Target: FxLYD domain-containing protein, from Nitrosotalea: MPTFSFSNMTCTEGVGNVLLTGQFNNNDTFYSVIFLKMLIQDKNGNDLATGYGNISDIKPHESKIFHAITRFSGSFSSCTVQVDNVIPK
Starting minibinder: NSILTAILILLLKEGFSPEEIKKEYEEMAKELGIFTEHNKKIFYEALDEVFDTPEEKDPAVFKKLDKQ

This is the structural model for those sequences.
């Protein structure tokens, strides 16, 4: 079982932004903050923009809805997220 | 509110001044449909806290904003 996992992720194009909404699943210890880095990419896998988000006070075996956002206008092919840094409790 | 926290982190990473962050926040919040007086108040309070002690501001401000 992975330490952290993401599920039910959706990217929504707005005017001048892309909002990523998803579920974060903590299979590890208590974390005060999980910092997230979001990437959007073209069809060739080139990075087009970087976004950011966070999750606060997440208990062992807890799942929380999170958001990440980037400023971007144009076409993109993929929208991904990864853990950037963590602050344990 | 985790959307507000995400916006704050993004705008800080872009290196904007506090006044530029306020302007960009208002544009983004309107576009996202979350531009309310409550959200503005809590976002501006968090922004002021970040810039009062910039080298020491860390996750606590984002955690506090996230809970609002």
């Amino acid at each position: 079982m992975p330490t952290f996992s993401f599920s039910n992720m959706t990217c929504t194009e707005g005017v001048g932004n892309v909002l990523l909404t998803g579920q974060f699943n903590n299979n590890d210890t208590f974390y005060s903050v999980i910092f997230l880095k979001m990437l959007i990419q073209d069809k060739n896998g080139n990075d087009l923009a970087t976004g950011y988000g966070n999750i606060s006070d997440i208990k062992p075996h807890e799942s929380k809805i999170f958001h990440a956002i980037t400023r971007f206008s144009g076409s993109f092919s993929s929208c991904t997220v990864q853990v950037d840094n963590v602050i344990p409790k | 509110n985790s959307i507000l926290t995400a916006i704050l982190i993004l705008l800080l990473k872009e290196g904007f001044s506090p006044e530029e962050i306020k302007k960009e926040y208002e544009e983004m919040a309107k576009e996202l449909g979350i531009f309310t007086e409550h959200n503005k108040k809590i976002f501006y309070e968090a922004l002021d806290e970040v810039f009062d002690t910039p080298e020491e501001k860390d996750p606590a401000v984002f955690k506090k904003l996230d809970k609002q």
Every structure and every binding outcome below was computed; none of it was measured, and none should be read as an experimental finding.

The first mutant carried Thr53→Leu, in the loop before the binder's helix 4. It was far less likely to bind, by the model, and the starting design stayed the best design so far. Thr53 had no steady contact with the target, and with leucine there the model no longer settled on a clear binding arrangement. The contacts don't explain so large a loss. Exposing a greasy side chain in place of a small polar one may have upset the binder itself, though that is only an inference.

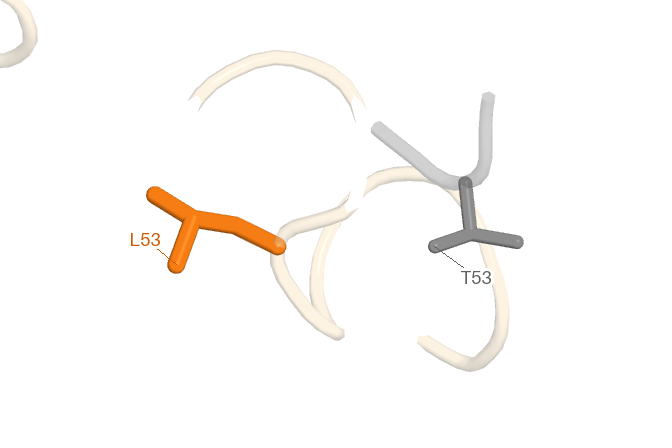
Thr53→Leu laid onto the earlier design's pose, old side chain gray and new one orange, with no target residue (blue) close enough to be drawn. Throughout, dashed lines are the polar contacts of just the one model drawn; some don't hold up in repeat predictions, and the text doesn't count them.

Next came Glu31→Phe, on helix 2. Predicted binding was far weaker, so the change was not kept. Glu31 had rested against the target's Val15, a loop residue, and the phenylalanine mutant had no reliable placement on the target. Phenylalanine is nonpolar, as Val15 is, so polarity alone would not have forecast this; its bulk may have been the trouble.

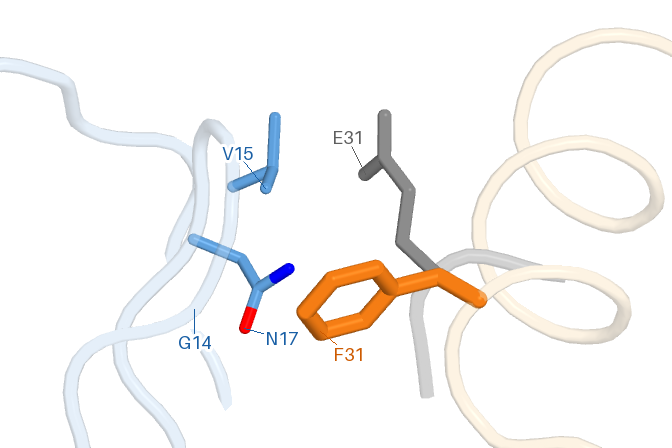
Glu31→Phe laid onto the earlier design's pose, near target residues Gly14, Val15 and Asn17.

The next mutant had Pro18→Lys, at the start of helix 2. It was expected to be a far weaker binder, and proline stayed. Pro18 made no steady contact with the target, so no lost contact accounts for the result, yet the model could not place this mutant with confidence. Proline is rigid and lysine flexible, so the change may have loosened the turn leading into the helix.

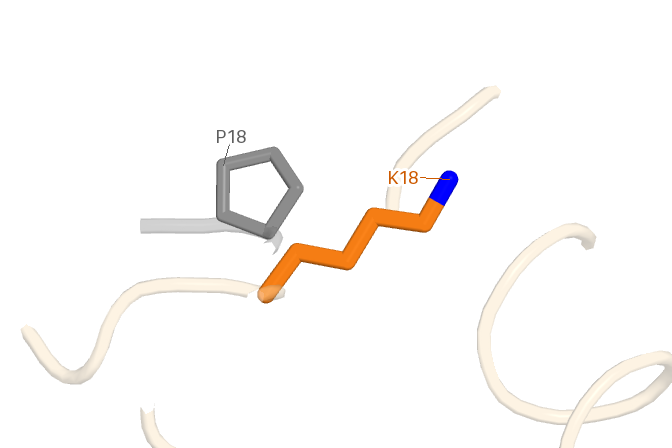
Pro18→Lys laid onto the earlier design's pose, with no target residue close enough to be drawn.

Leu32→Asn followed, also on helix 2. The change was predicted to be very harmful and was dropped. Leu32 had lain against the target's Ile69, a strand residue; with asparagine, no dependable pose remained. A likely reason is polarity: asparagine offers Ile69 little of the nonpolar contact that leucine gives.

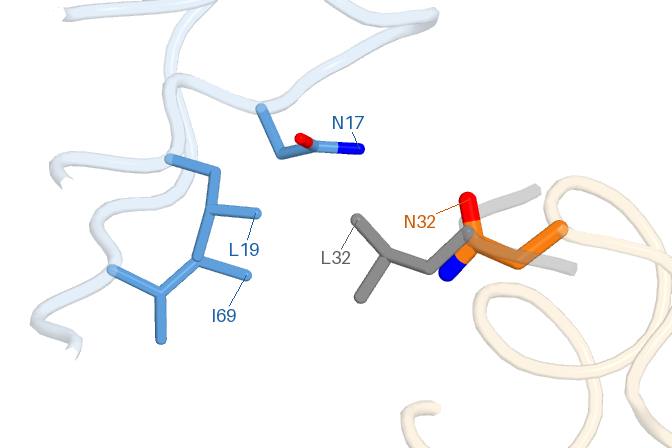
Leu32→Asn laid onto the earlier design's pose, near target residues Asn17, Leu19 and Ile69.

Then Phe16→Leu was made in the loop between helices 1 and 2. This mutant ranked better and became the best design so far, so Leu16 was carried forward. Phe16 had made only slight contact with the target's Arg71, and Leu16 made none that lasted. Meanwhile the binder's Glu24, already in a salt bridge with Arg71, now also lay against it. The smaller side chain may have left Glu24 more room beside the arginine.

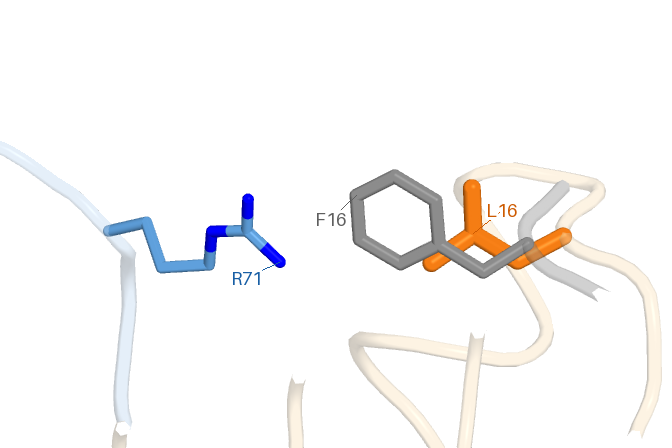
Phe16→Leu near target residue Arg71.

On that background, Lys57→Glu was made on helix 4. Predicted binding was essentially unchanged, and the lysine was kept. Neither side chain had a steady contact with the target, which fits the flat result: reversing a charge that meets nothing appeared harmless here.

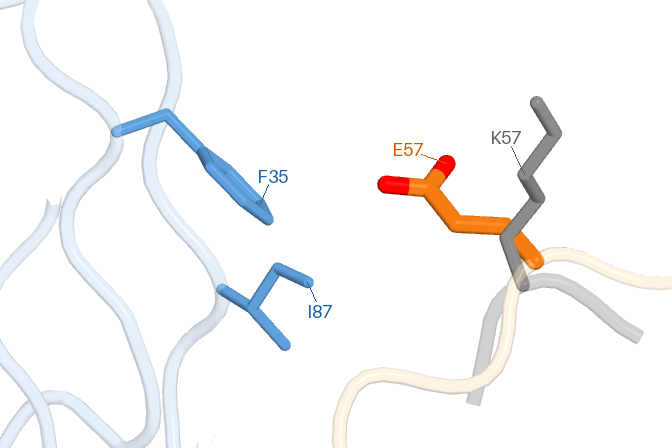
Lys57→Glu near target residues Phe35 and Ile87.

The next mutant combined Leu32→Thr on helix 2 with Lys67→Phe on helix 4. It ranked far worse and was set aside. Thr32 kept only a faint touch on Ile69. Phe67 had no steady contact, where Lys67 had formed a salt bridge with the target's Asp57, and the binder's Lys63 lost its contact with Ser56. Phenylalanine has no charge to offer Asp57, but with two changes made together, neither can be blamed alone.

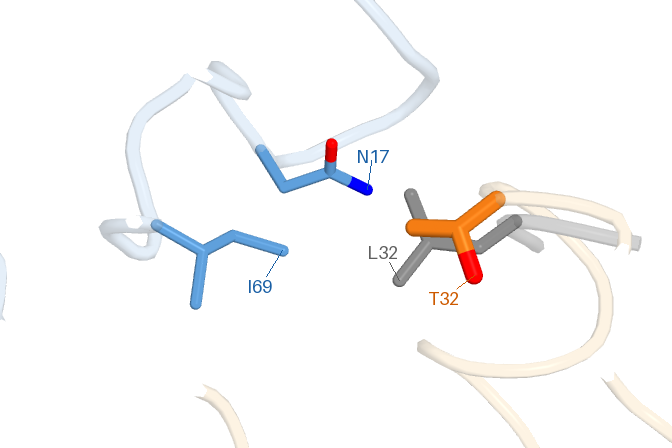
Leu32→Thr near target residues Asn17 and Ile69.

Another pair followed: Glu14→Asp on helix 1 and Leu32→Val on helix 2. The mutant was less likely to bind, by the model, and the best design so far stood. Asp14 no longer reached a salt bridge with Arg71, and Val32 only grazed Asn17 and Ile69. Glu24 and Asp66 of the binder also lost contacts, with Arg71 and Ser56 respectively. Both new side chains keep the old character but are shorter, so lost reach is a plausible cause, though the two effects can't be separated.

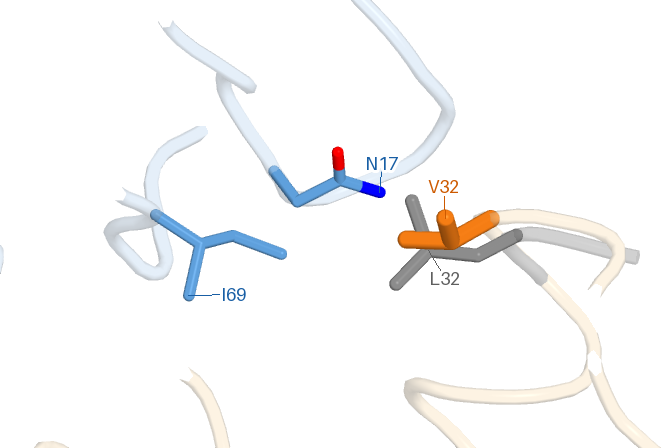
Leu32→Val near target residues Asn17 and Ile69.

Ile7→Tyr was tried on helix 1. The change was predicted to be harmful, and isoleucine stayed. Ile7 had sat against Ile69. Tyr7 kept that contact and added Arg71, but three neighbors paid for it: Met28 lost Arg71, Leu32 lost Ile69 and Lys63 lost Val33. The larger ring probably crowded out contacts that had been shared among several residues.

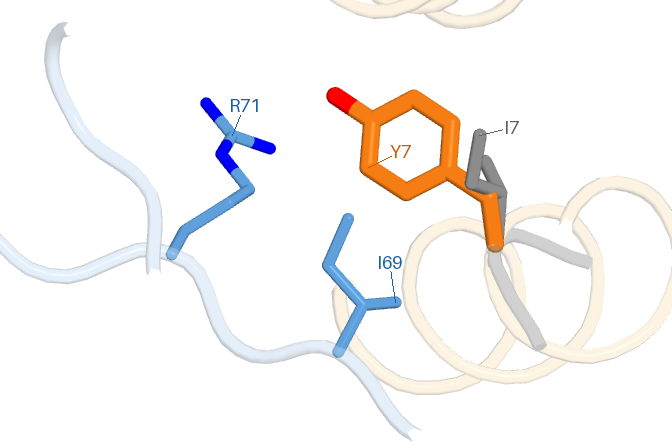
Ile7→Tyr near target residues Ile69 and Arg71.

Leu11→His on helix 1 was then paired with Leu32→Gln on helix 2. Predicted binding was far weaker, and neither change was kept. On contacts alone the mutant looked richer: His11 hydrogen-bonded to Arg71, while Gln32 hydrogen-bonded to Asn17 and touched Leu19 and Ile69. Glu31 gained contact with Gly14 and a hydrogen bond to the backbone of Val15. The one listed loss was Glu24's contact with Arg71, which hardly accounts for so large a drop. Placing polar groups where two leucines had been may have carried a cost, but the pair leaves its source open.

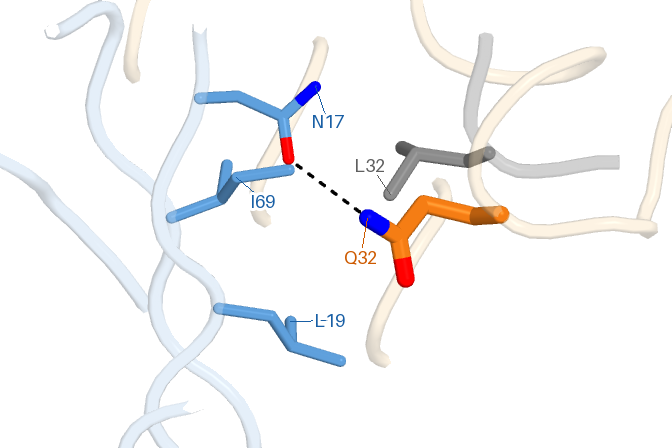
Leu32→Gln near target residues Asn17, Leu19 and Ile69.

Ala6→Trp came next, on helix 1. It was expected to be a far weaker binder, and alanine stayed. Ala6 sat lightly among six target residues: Tyr52, Gly53, Asn54, His67, Ala68 and Ile69. With tryptophan, the model gave no trustworthy pose. Size is the simplest explanation, since a tight spot that suits alanine may have no room for a large double ring.

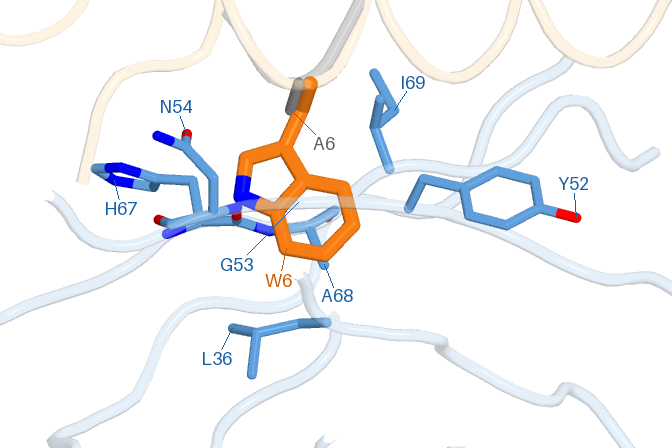
Ala6→Trp laid onto the earlier design's pose, among target residues including Tyr52, Gly53, Asn54, His67, Ala68 and Ile69.

Leu32→Tyr was made alone on helix 2. The mutant ranked worse, and Leu32 remained. Tyr32 hydrogen-bonded to Asn17 and touched Asn17, Leu19 and Ile69, while Glu31 gained contact with Gly14 and hydrogen bonds to Asn17 and to the backbone of Val15. Against that, Met28 lost Arg71 and Lys63 lost Ser56. The bulkier, partly polar ring may have disturbed the fit around it, so that new contacts did not repay the old ones.

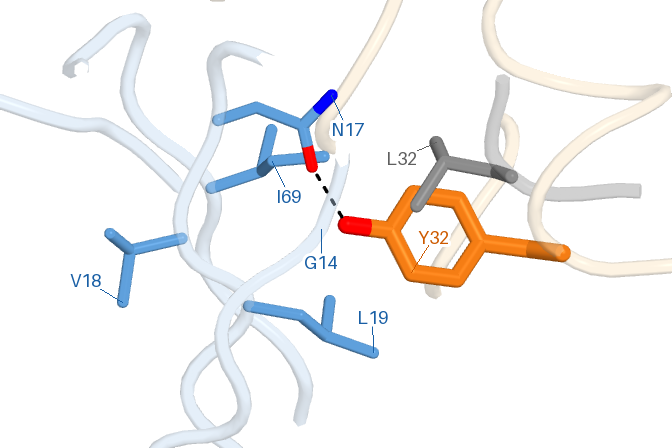
Leu32→Tyr near target residues Gly14, Asn17, Val18, Leu19 and Ile69.

Then Ile3→Tyr on helix 1 was joined with Asp66→Glu on helix 4. The pair was predicted to be very harmful and was not carried on. Tyr3 kept the contacts with Leu19 and His67 and added a hydrogen bond to His67. Glu66 kept its hold on Ser56, adding a hydrogen bond to that residue's backbone and contact with Ile55. Elsewhere, Ser2 lost its hydrogen bond to His67, Leu32 shifted from Ile69 to Leu19, and Lys63 lost Ser56. Both new side chains are larger and may have pushed neighbors aside, but the two changes weren't tested apart.

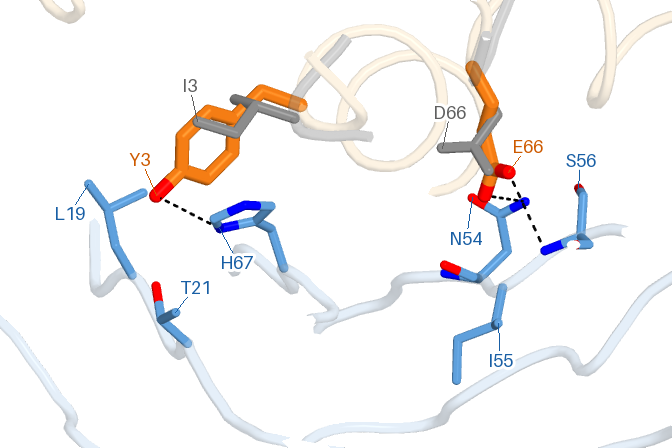
Ile3→Tyr and Asp66→Glu near target residues including Leu19, Asn54, Ile55, Ser56 and His67.

Ser2→Leu, near the start of helix 1, followed. Predicted binding was weaker, and serine stayed. Ser2 had hydrogen-bonded to His67; Leu2 only rested against it. Asp66 gained a hydrogen bond to Asn54, but both it and Lys63 lost contact with Ser56. Leucine cannot replace the lost hydrogen bond, which may be part of the reason.

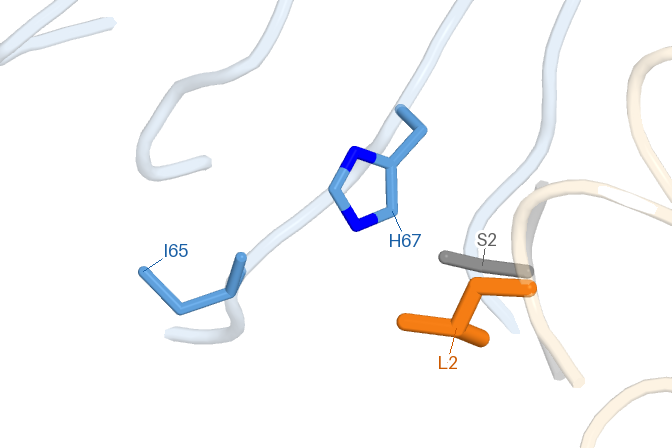
Ser2→Leu near target residues Ile65 and His67.

The same position then received Ser2→Tyr. This mutant ranked about level with the best design so far, which was left as it was. Tyr2 gave up the bond to His67 but hydrogen-bonded to the backbone of Ser56 and lay against Asn54 and Ile55. Asp66 gained a hydrogen bond to Asn54 and lost its contact with Ser56, while Thr5 lost Asn54. Unlike leucine, tyrosine can hydrogen-bond, which may be why gains and losses roughly balanced.

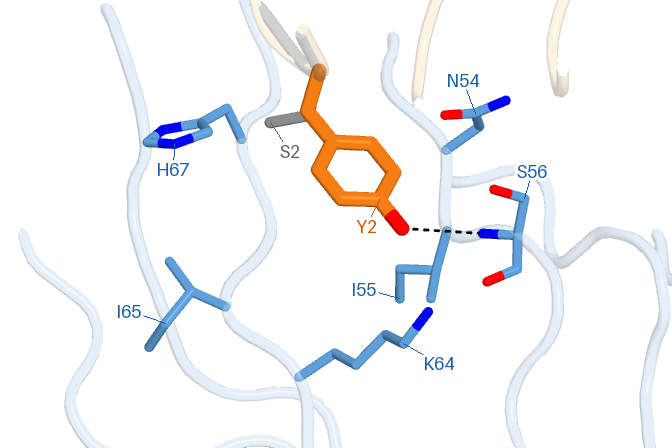
Ser2→Tyr near target residues including Asn54, Ile55, Ser56 and His67.

Glu31→Leu on helix 2 was paired with Asp58→Trp on helix 4. The mutant was more likely to bind, by the model, and both changes were kept. Leu31 held the same contact with Val15 that Glu31 had made, and Trp58 had no steady contact. Nearby, Pro59 gained Phe35 and Lys67 gained contact with Asp57, while Lys63 lost Val33. A nonpolar leucine suits Val15, but the gain can't be assigned to either change.

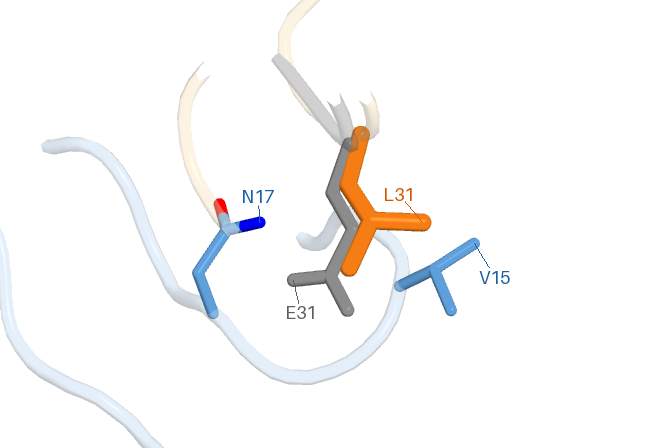
Glu31→Leu near target residues Val15 and Asn17.

That mutant finished as the best design overall, carrying Phe16→Leu, Glu31→Leu and Asp58→Trp, and it was predicted to be a far stronger binder than the start.

Final design: NSILTAILILLLKEGLSPEEIKKEYEEMAKLLGIFTEHNKKIFYEALDEVFDTPEEKWPAVFKKLDKQ

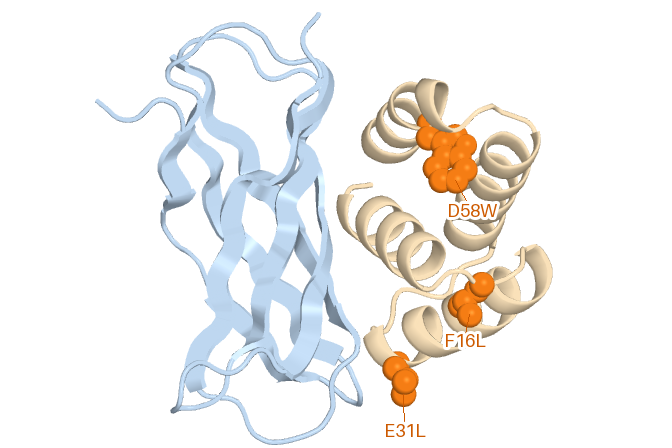
The whole final complex, target pale blue and binder pale orange, with the side chains that differ from the start as orange spheres.

Taken together, the predictions favor a binder that meets this target's strands with snug nonpolar side chains and its charged residues with opposite charges. Position 32 gave the most consistent lesson: leucine against Ile69 outranked asparagine and tyrosine tested alone, and threonine, valine and glutamine tested in pairs. Position 7 favored isoleucine over tyrosine, and position 6 favored something as small as alanine. At position 2, a side chain able to hydrogen-bond did better than leucine.

Arg71 was met by Glu14 and Glu24, and Asp57 by Lys63 and Lys67. Keeping those charges looks sensible, though changes at 14 and 67 were only tried alongside others. Position 31 faces Val15 and did poorly with phenylalanine; leucine did well there, but only together with Trp58. Leucine was favored over phenylalanine at position 16.

The predictions warn against bulk in tight places, against polar groups facing Ile69, and against counting contacts as proof of a better binder. They also advise care at Thr53 and Pro18, which touch nothing on the target yet tolerated poorly the one change tried at each.